A minibinder for Vibrio parahaemolyticus signal peptidase I

Let us begin with the surface the binder covers: a patch of largely hydrophobic strands, bordered by loops, with a few lysines among them. It belongs to signal peptidase I from Vibrio parahaemolyticus.

Here is the target: MVFCPPPSAVIEQALKREYLKYGTCKSGSTPLIKKIMGISGDHLSFDGVVRKNGKPLARFLVHSADSHHRKLPQLKAFTLTDDEFFMMSDYAPKNSFDSRYFGAIQKNAIQGKAVPIFTF

And here is our starting 90-residue minibinder: MKINLDGKDYDVEVDDLLKNPALPKFFPKKQENKHVTVYVVDKGDNYRLSFWEFDKNMDPDGTELGTLTFPKKEYDKVVELLKEKAKEYQ

The predicted pose of the binder on its target:
Amino acid sequence: MVFCPPPSAVIEQALKREYLKYGTCKSGSTPLIKKIMGISGDHLSFDGVVRKNGKPLARFLVHSADSHHRKLPQLKAFTLTDDEFFMMSDYAPKNSFDSRYFGAIQKNAIQGKAVPIFTF
Amino acid sequence: MKINLDGKDYDVEVDDLLKNPALPKFFPKKQENKHVTVYVVDKGDNYRLSFWEFDKNMDPDGTELGTLTFPKKEYDKVVELLKEKAKEYQ
């Protein structure tokens, strides 16, 4: 899915720390492309990995600090509502800056379902 | 056909698609640890292709290089032309 993350202090800090690139989104970032990994009713929790409905997603690490020892956002557990998606990178499950740090994305922030067709 | 390339509208023949001067940025020079994945989005009467460059070490989240929107009926031809162009940048 392609989406613009909403304006927030987390996104502003991510831009300053160069986790995200400046672009055309209202938040100041470029659009992001991530996979929907959680939908309405899913319970997300975080203890070194992402847990979905109690099940650890072992590939999806949650770091407390970046490579420069700066503190990363620490989310409290939450349950997704009907209008929310939890977005993560399937390509870079260990080190993506995604919903594990900036939280759920509203359905109306989704610009479209993106299906990969080829790579070069 | 009528296309939109990175927000600009054009009326071109499908065989002339690759002649557009805005298209080369969608095909960056090959570099170690980088690749481009092309995604398709269904836009009703059209498809939109989104070109995303990834760098395993420096940009694992990826950067959108650009978009191309074109009529669905031209899908096979457009994708074939783009794949042939991509081979030139391998």

The binder's strand 3 pairs with the target's last strand, V115 to F120, while strand 4 and the following loop reach target L32, I33, K34 and K21. Nothing here is tested at the bench; all structures and binding effects are computed. Each mutant is built on the current lead, initially the starting design, and only improvements are carried forward.

Mutant 1. We take V36T, where strand 3 pairs with and rests on target F120, together with M58D, at a loop position without lasting contact. Predicted affinity is maintained. Threonine, shaped much like valine, preserves both the backbone hydrogen bonding and the packing.

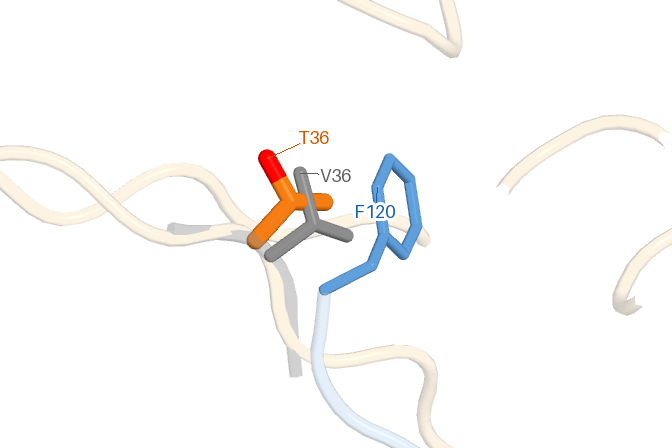
Binder V36T beside target F120, with the old side chain gray, the new one orange and the target blue. These views use one predicted model apiece and draw its polar contacts as dashes; only those that persist from model to model count as bonds in the text.

Mutant 2. V40A shortens a strand 3 valine touching target V115 and I117, and K83R replaces a helix 2 lysine lying on target F118. Seemingly, modelled affinity is the same as the current lead's. Alanine loses the packing but keeps the backbone pairing. Binder R83 and L49 now reach target I117, perhaps compensating.

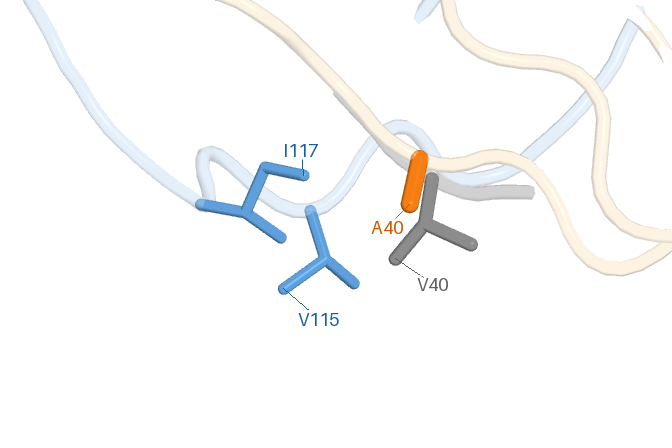
Binder V40A with target V115 and I117.

Mutant 3. V41I and F51W enlarge strand residues touching target A114 and F120, respectively. Once they are in the sequence, affinity is expected to be unchanged. Isoleucine adds target G112 and tryptophan stays on F120, so both sites appear to have room to spare.

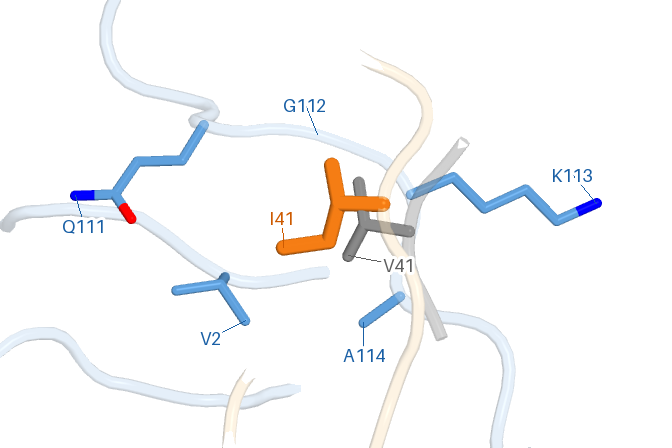
Binder V41I with target V2 and Q111 through A114.

Mutant 4. K43L changes a loop lysine grazing target Q111, and F54Y a strand 4 ring against target Y91. The predicted interaction keeps the strength of the current lead. Leucine finds no stable partner, while tyrosine seems simply to repeat phenylalanine's packing.

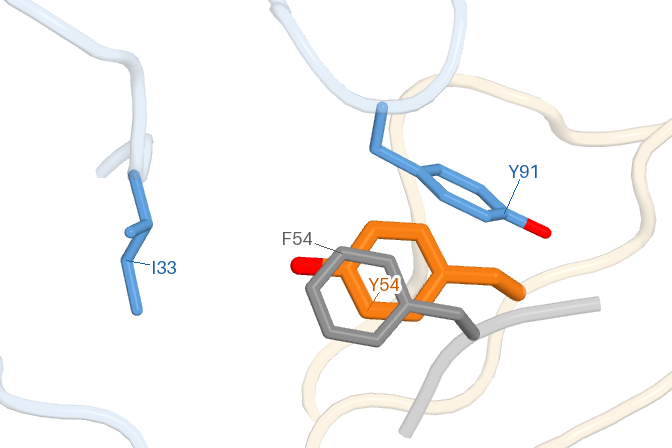
Binder F54Y with target I33 and Y91.

Mutant 5. F27I and Q90F alter loop residues that both lean on target F120. By the calculation, they leave this binder just as able to bind. Both replacements still meet that ring, which apparently accepts varied neighbours, although binder F51 slips off it.

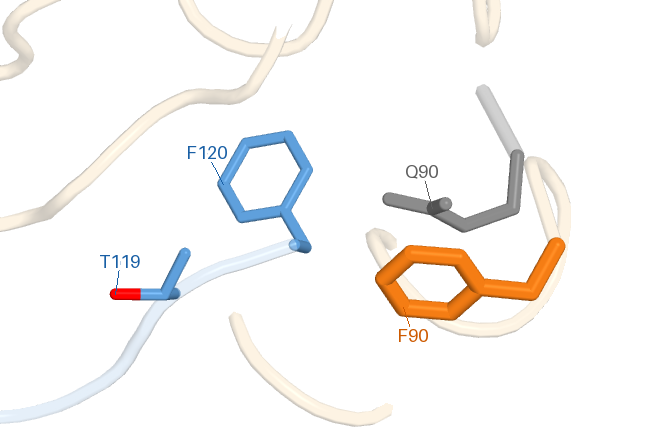
Binder Q90F with target T119 and F120.

Mutant 6. Y39F changes a strand 3 ring spanning target I33 and A114 to P116. D61S removes a loop aspartate that forms a salt bridge with target K34 and hydrogen bonds with S96 and F97. Here we have a binder predicted to match the current lead. F39 keeps its partners and adds target Y91. S61 trades the aspartate's contacts for backbone bonding to target N95, and new contacts nearby may offset the loss.

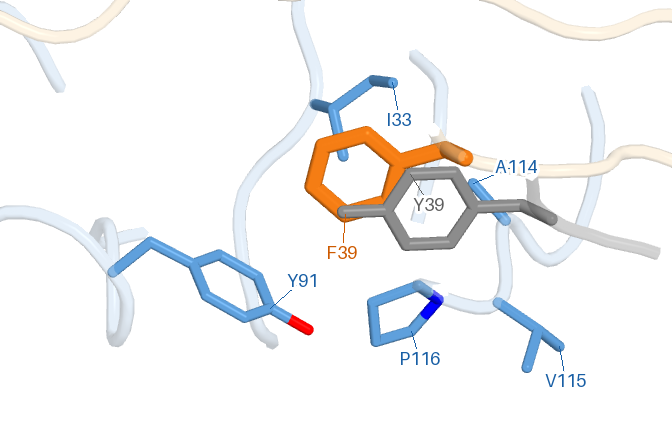
Binder Y39F with target I33, Y91 and A114 through P116.

Mutant 7. V41T sits in strand 3 against target A114, and Q90M at the binder's end against target F120. Computed affinity is maintained. Methionine stays on F120, and threonine swaps packing for a hydrogen bond to the target's K113 backbone, plausibly an even exchange.

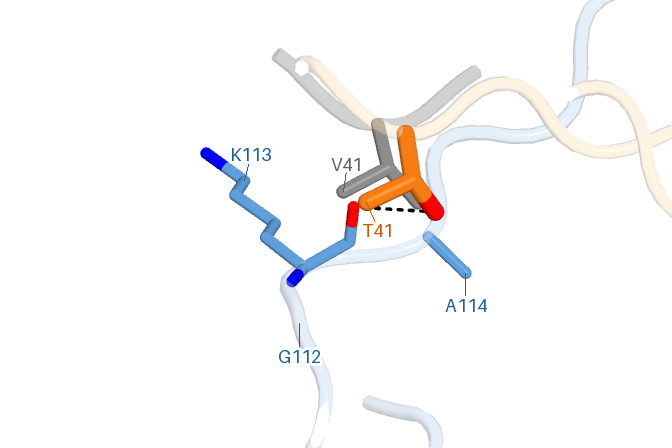
Binder V41T with target G112, K113 and A114.

Mutant 8. V40M lengthens the valine on target V115 and I117, while P60M replaces a loop proline brushing target Y91 and A92. Predicted affinity seems level with the current lead's. M40 keeps its backbone pairing but packs only against I117. M60 reaches target Y19, S96 and F97, yet binder D61 loses contacts, so gains and losses may cancel.

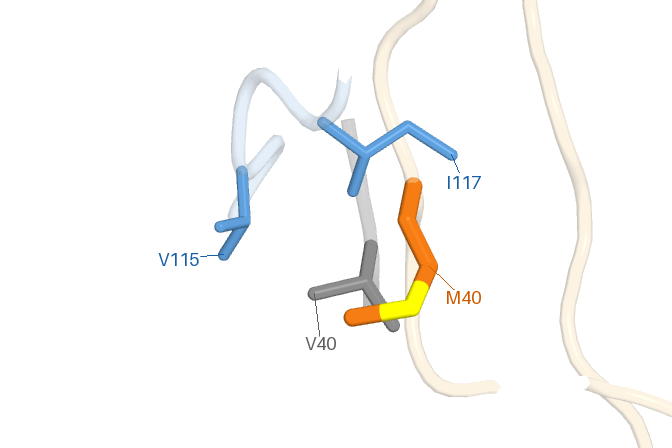
Binder V40M with target V115 and I117.

Mutant 9. Y39F returns, over target I33 and A114 to P116, now with R48K at a strand 4 position lacking a regular partner. With these in place, affinity should be unchanged, the prediction says. Phenylalanine covers the same residues, suggesting that the hydroxyl is dispensable.

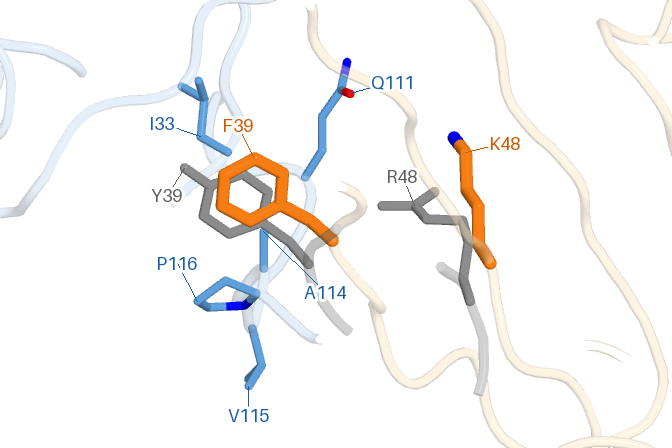
Binder Y39F and R48K with target I33, Q111 and A114 through P116.

Mutant 10. We combine F54Y, beside target Y91, with D61F, replacing the aspartate that holds target K34, S96 and F97. The modelled interaction retains the current lead's strength. Y54 loses steady contact, and F61 settles against target Y19 and F97. Aromatic packing may stand in for the polar bonds.

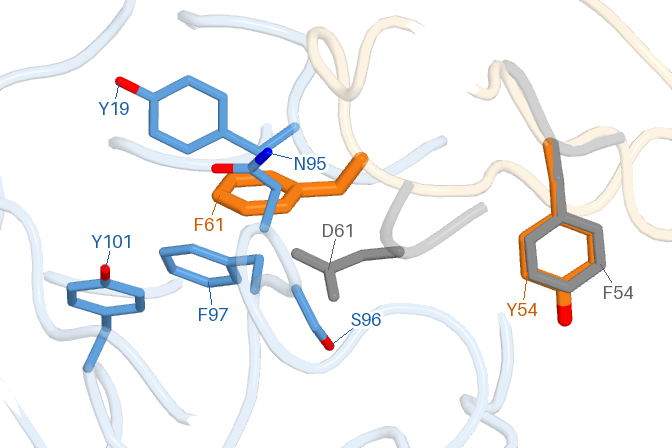
Binder D61F and F54Y near target Y19 and F97, with the old binder overlaid on the new pose.

Mutant 11. R48K, at the unengaged strand position, joins D59N, which neutralizes a loop aspartate paired with target K21. The mutations are expected to leave binding just as strong. Asparagine only skims the lysine, so that salt bridge probably contributes little here.

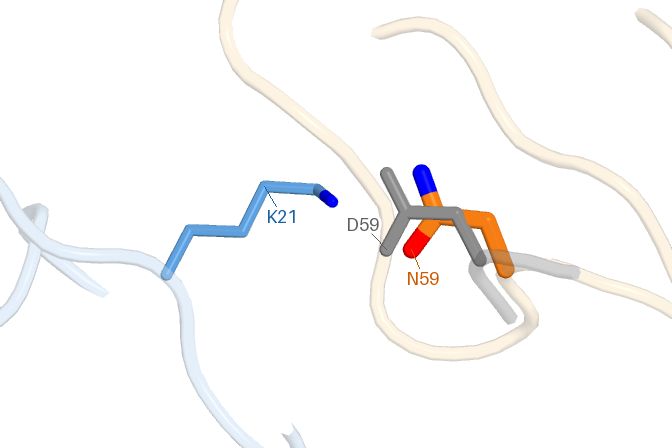
Binder D59N with target K21.

Mutant 12. R48H and D59W revisit the same free arginine and the same partner of target K21. This binder, too, matches the current lead in predicted binding. H48 stays unengaged, while tryptophan spreads over target Y19, N95, S96, F97 and Y101. Losing the salt bridge and rearranging binder D61 may offset that, but more contact evidently need not help.

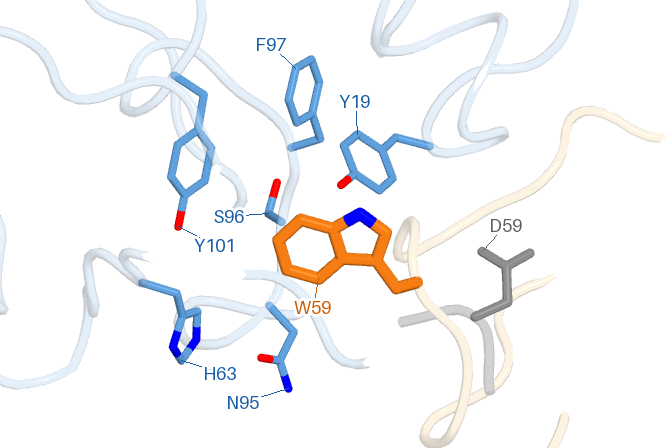
Binder D59W near target Y19, F97 and Y101, with the old binder overlaid on the new pose.

Mutant 13. R48T changes that free arginine again, and K83G strips away the helix side chain resting on target F118. Predicted affinity holds steady. T48 finds no partner and glycine hardly reaches F118, suggesting that the lysine's packing is expendable.

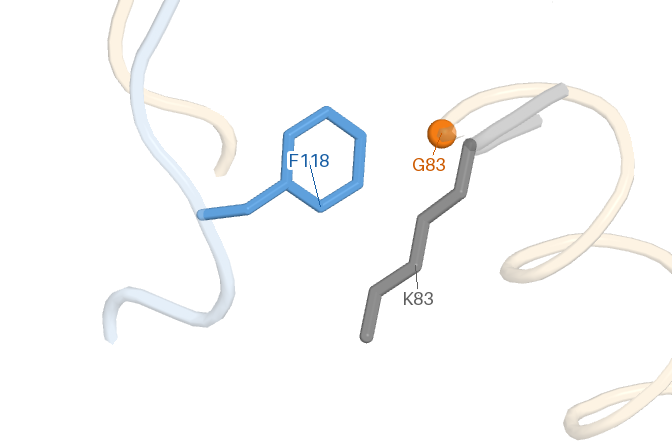
Binder K83G with target F118.

Mutant 14. W52F shrinks a strand 4 ring on target L32 and I33, and M58D puts a charge at the uncommitted loop position. Modelled affinity appears far higher than the current lead's, and we carry both forward. F52 lies against target P31 and I33, and D58 just reaches target K21. Binder K43 and R48 gain hydrogen bonds to target Q111, while H35 and F54 leave target Y91. The smaller ring may let the binder seat better. M58D brings no gain alongside V36T, which points toward W52F, but neither mutation is tested alone.

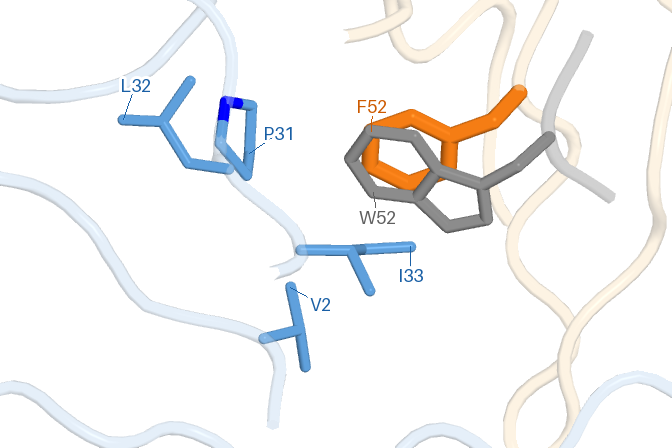
Binder W52F with target V2, P31, L32 and I33.

Mutant 15. P60N replaces the loop proline, now against target N95, and T63V a strand 5 threonine now only brushing target K21, Y22 and T30. Once both are in, affinity is predicted to be higher, and this becomes the current lead. N60 lightly touches target E18, Y19 and K21. Valine packs against K21, perhaps favoring the lysine's hydrocarbon stem, though removing proline could also relax the loop.

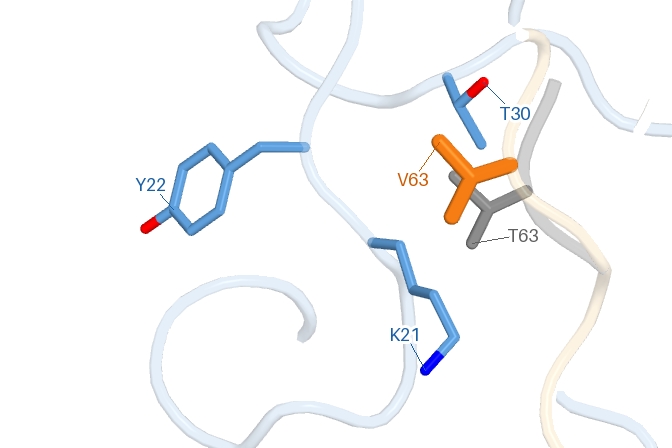
Binder T63V with target K21, Y22 and T30.

Mutant 16. Y39N removes the ring over target I33 and A114 to P116. E64D shortens a strand 5 residue that rests on target P31 and bonds through its backbone to T30. The computed interaction loses a great deal of strength against the current lead, so we keep neither. No reliable bound arrangement emerges, leaving no contacts to interpret. Since phenylalanine is tolerated at 39, losing the ring is a plausible cause, but E64D may share the blame.

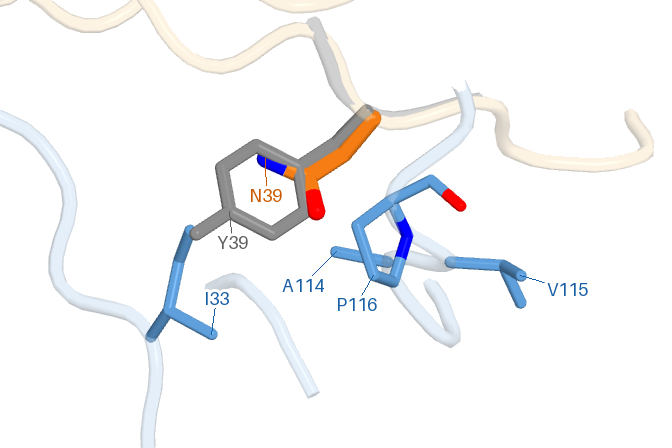
Binder Y39N near target I33 and A114 through P116, with the mutant overlaid on the earlier design's pose.

Mutant 17. F54Y in strand 4 comes with P71K in strand 5, and neither old residue steadily touches the target now. The pair is predicted to leave this binder better able to bind, and both stay. Y54 merely grazes target I33, and K71 has no partner. The contacts do not explain this gain, and the earlier mutants carrying F54Y show none.

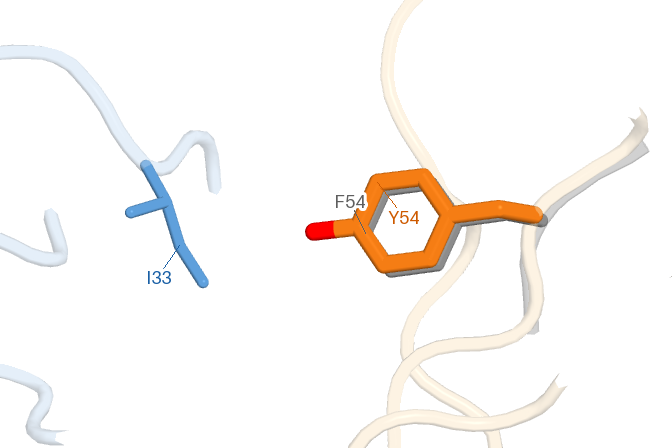
Binder F54Y with target I33.

Mutant 18. F52I replaces the ring on target P31 and I33, and D59Y a loop aspartate now just brushing target A92. Here is a binder predicted to underperform the current lead by a wide margin, so we drop both mutations. Isoleucine scarcely reaches I33, while tyrosine meets target Y19, H63, D66 and N95. Binder D58 loses its salt bridge to target K21, and binder K43 its bond to target Q111. Tryptophan is tolerated at 59 in the starting design, so I suspect the lost ring at 52, though we cannot separate the two.

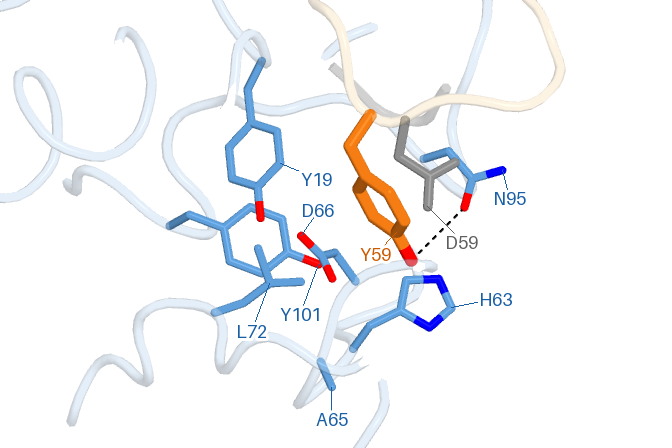
Binder D59Y near target Y19, H63, D66 and N95, with the old binder overlaid on the new pose.

Our best design is therefore mutant 17, carrying W52F, F54Y, M58D, P60N, T63V and P71K. It is predicted to bind far better than the start, with a confidently modelled interface.

Its sequence is: MKINLDGKDYDVEVDDLLKNPALPKFFPKKQENKHVTVYVVDKGDNYRLSFFEYDKNDDNDGVELGTLTFKKKEYDKVVELLKEKAKEYQ

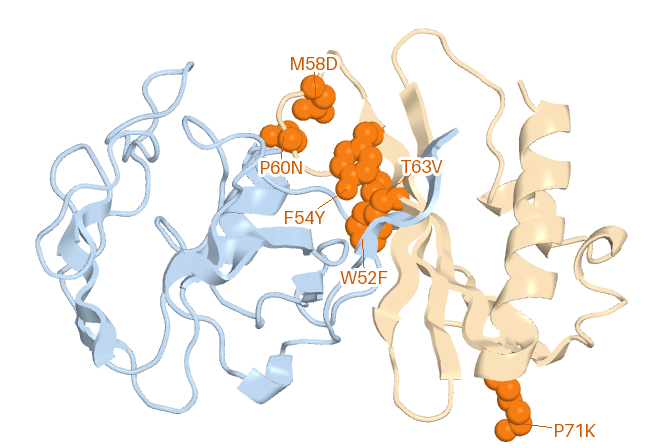
The final complex, with the target pale blue, the binder pale orange and side chains that differ from the start as orange spheres.

So what does this target want? The predictions favor a binder strand pairing with target V115 to F120 through the backbone at 36, 38 and 40, all valines here, and an aromatic ring at binder 39. At binder 52 they favor phenylalanine against target P31 and I33. Around target K21, the favored design offers aspartate at 58 and valine at 63, with asparagine at 60. It also carries Y54 and K71, for unclear reasons. Binder positions 27, 41, 51, 61, 83 and 90 tolerate substitution in the starting design, and extra loop bulk brings no predicted gain. Remembering that every mutation comes paired with another, the predictions argue most strongly against giving up the rings at 39 and 52.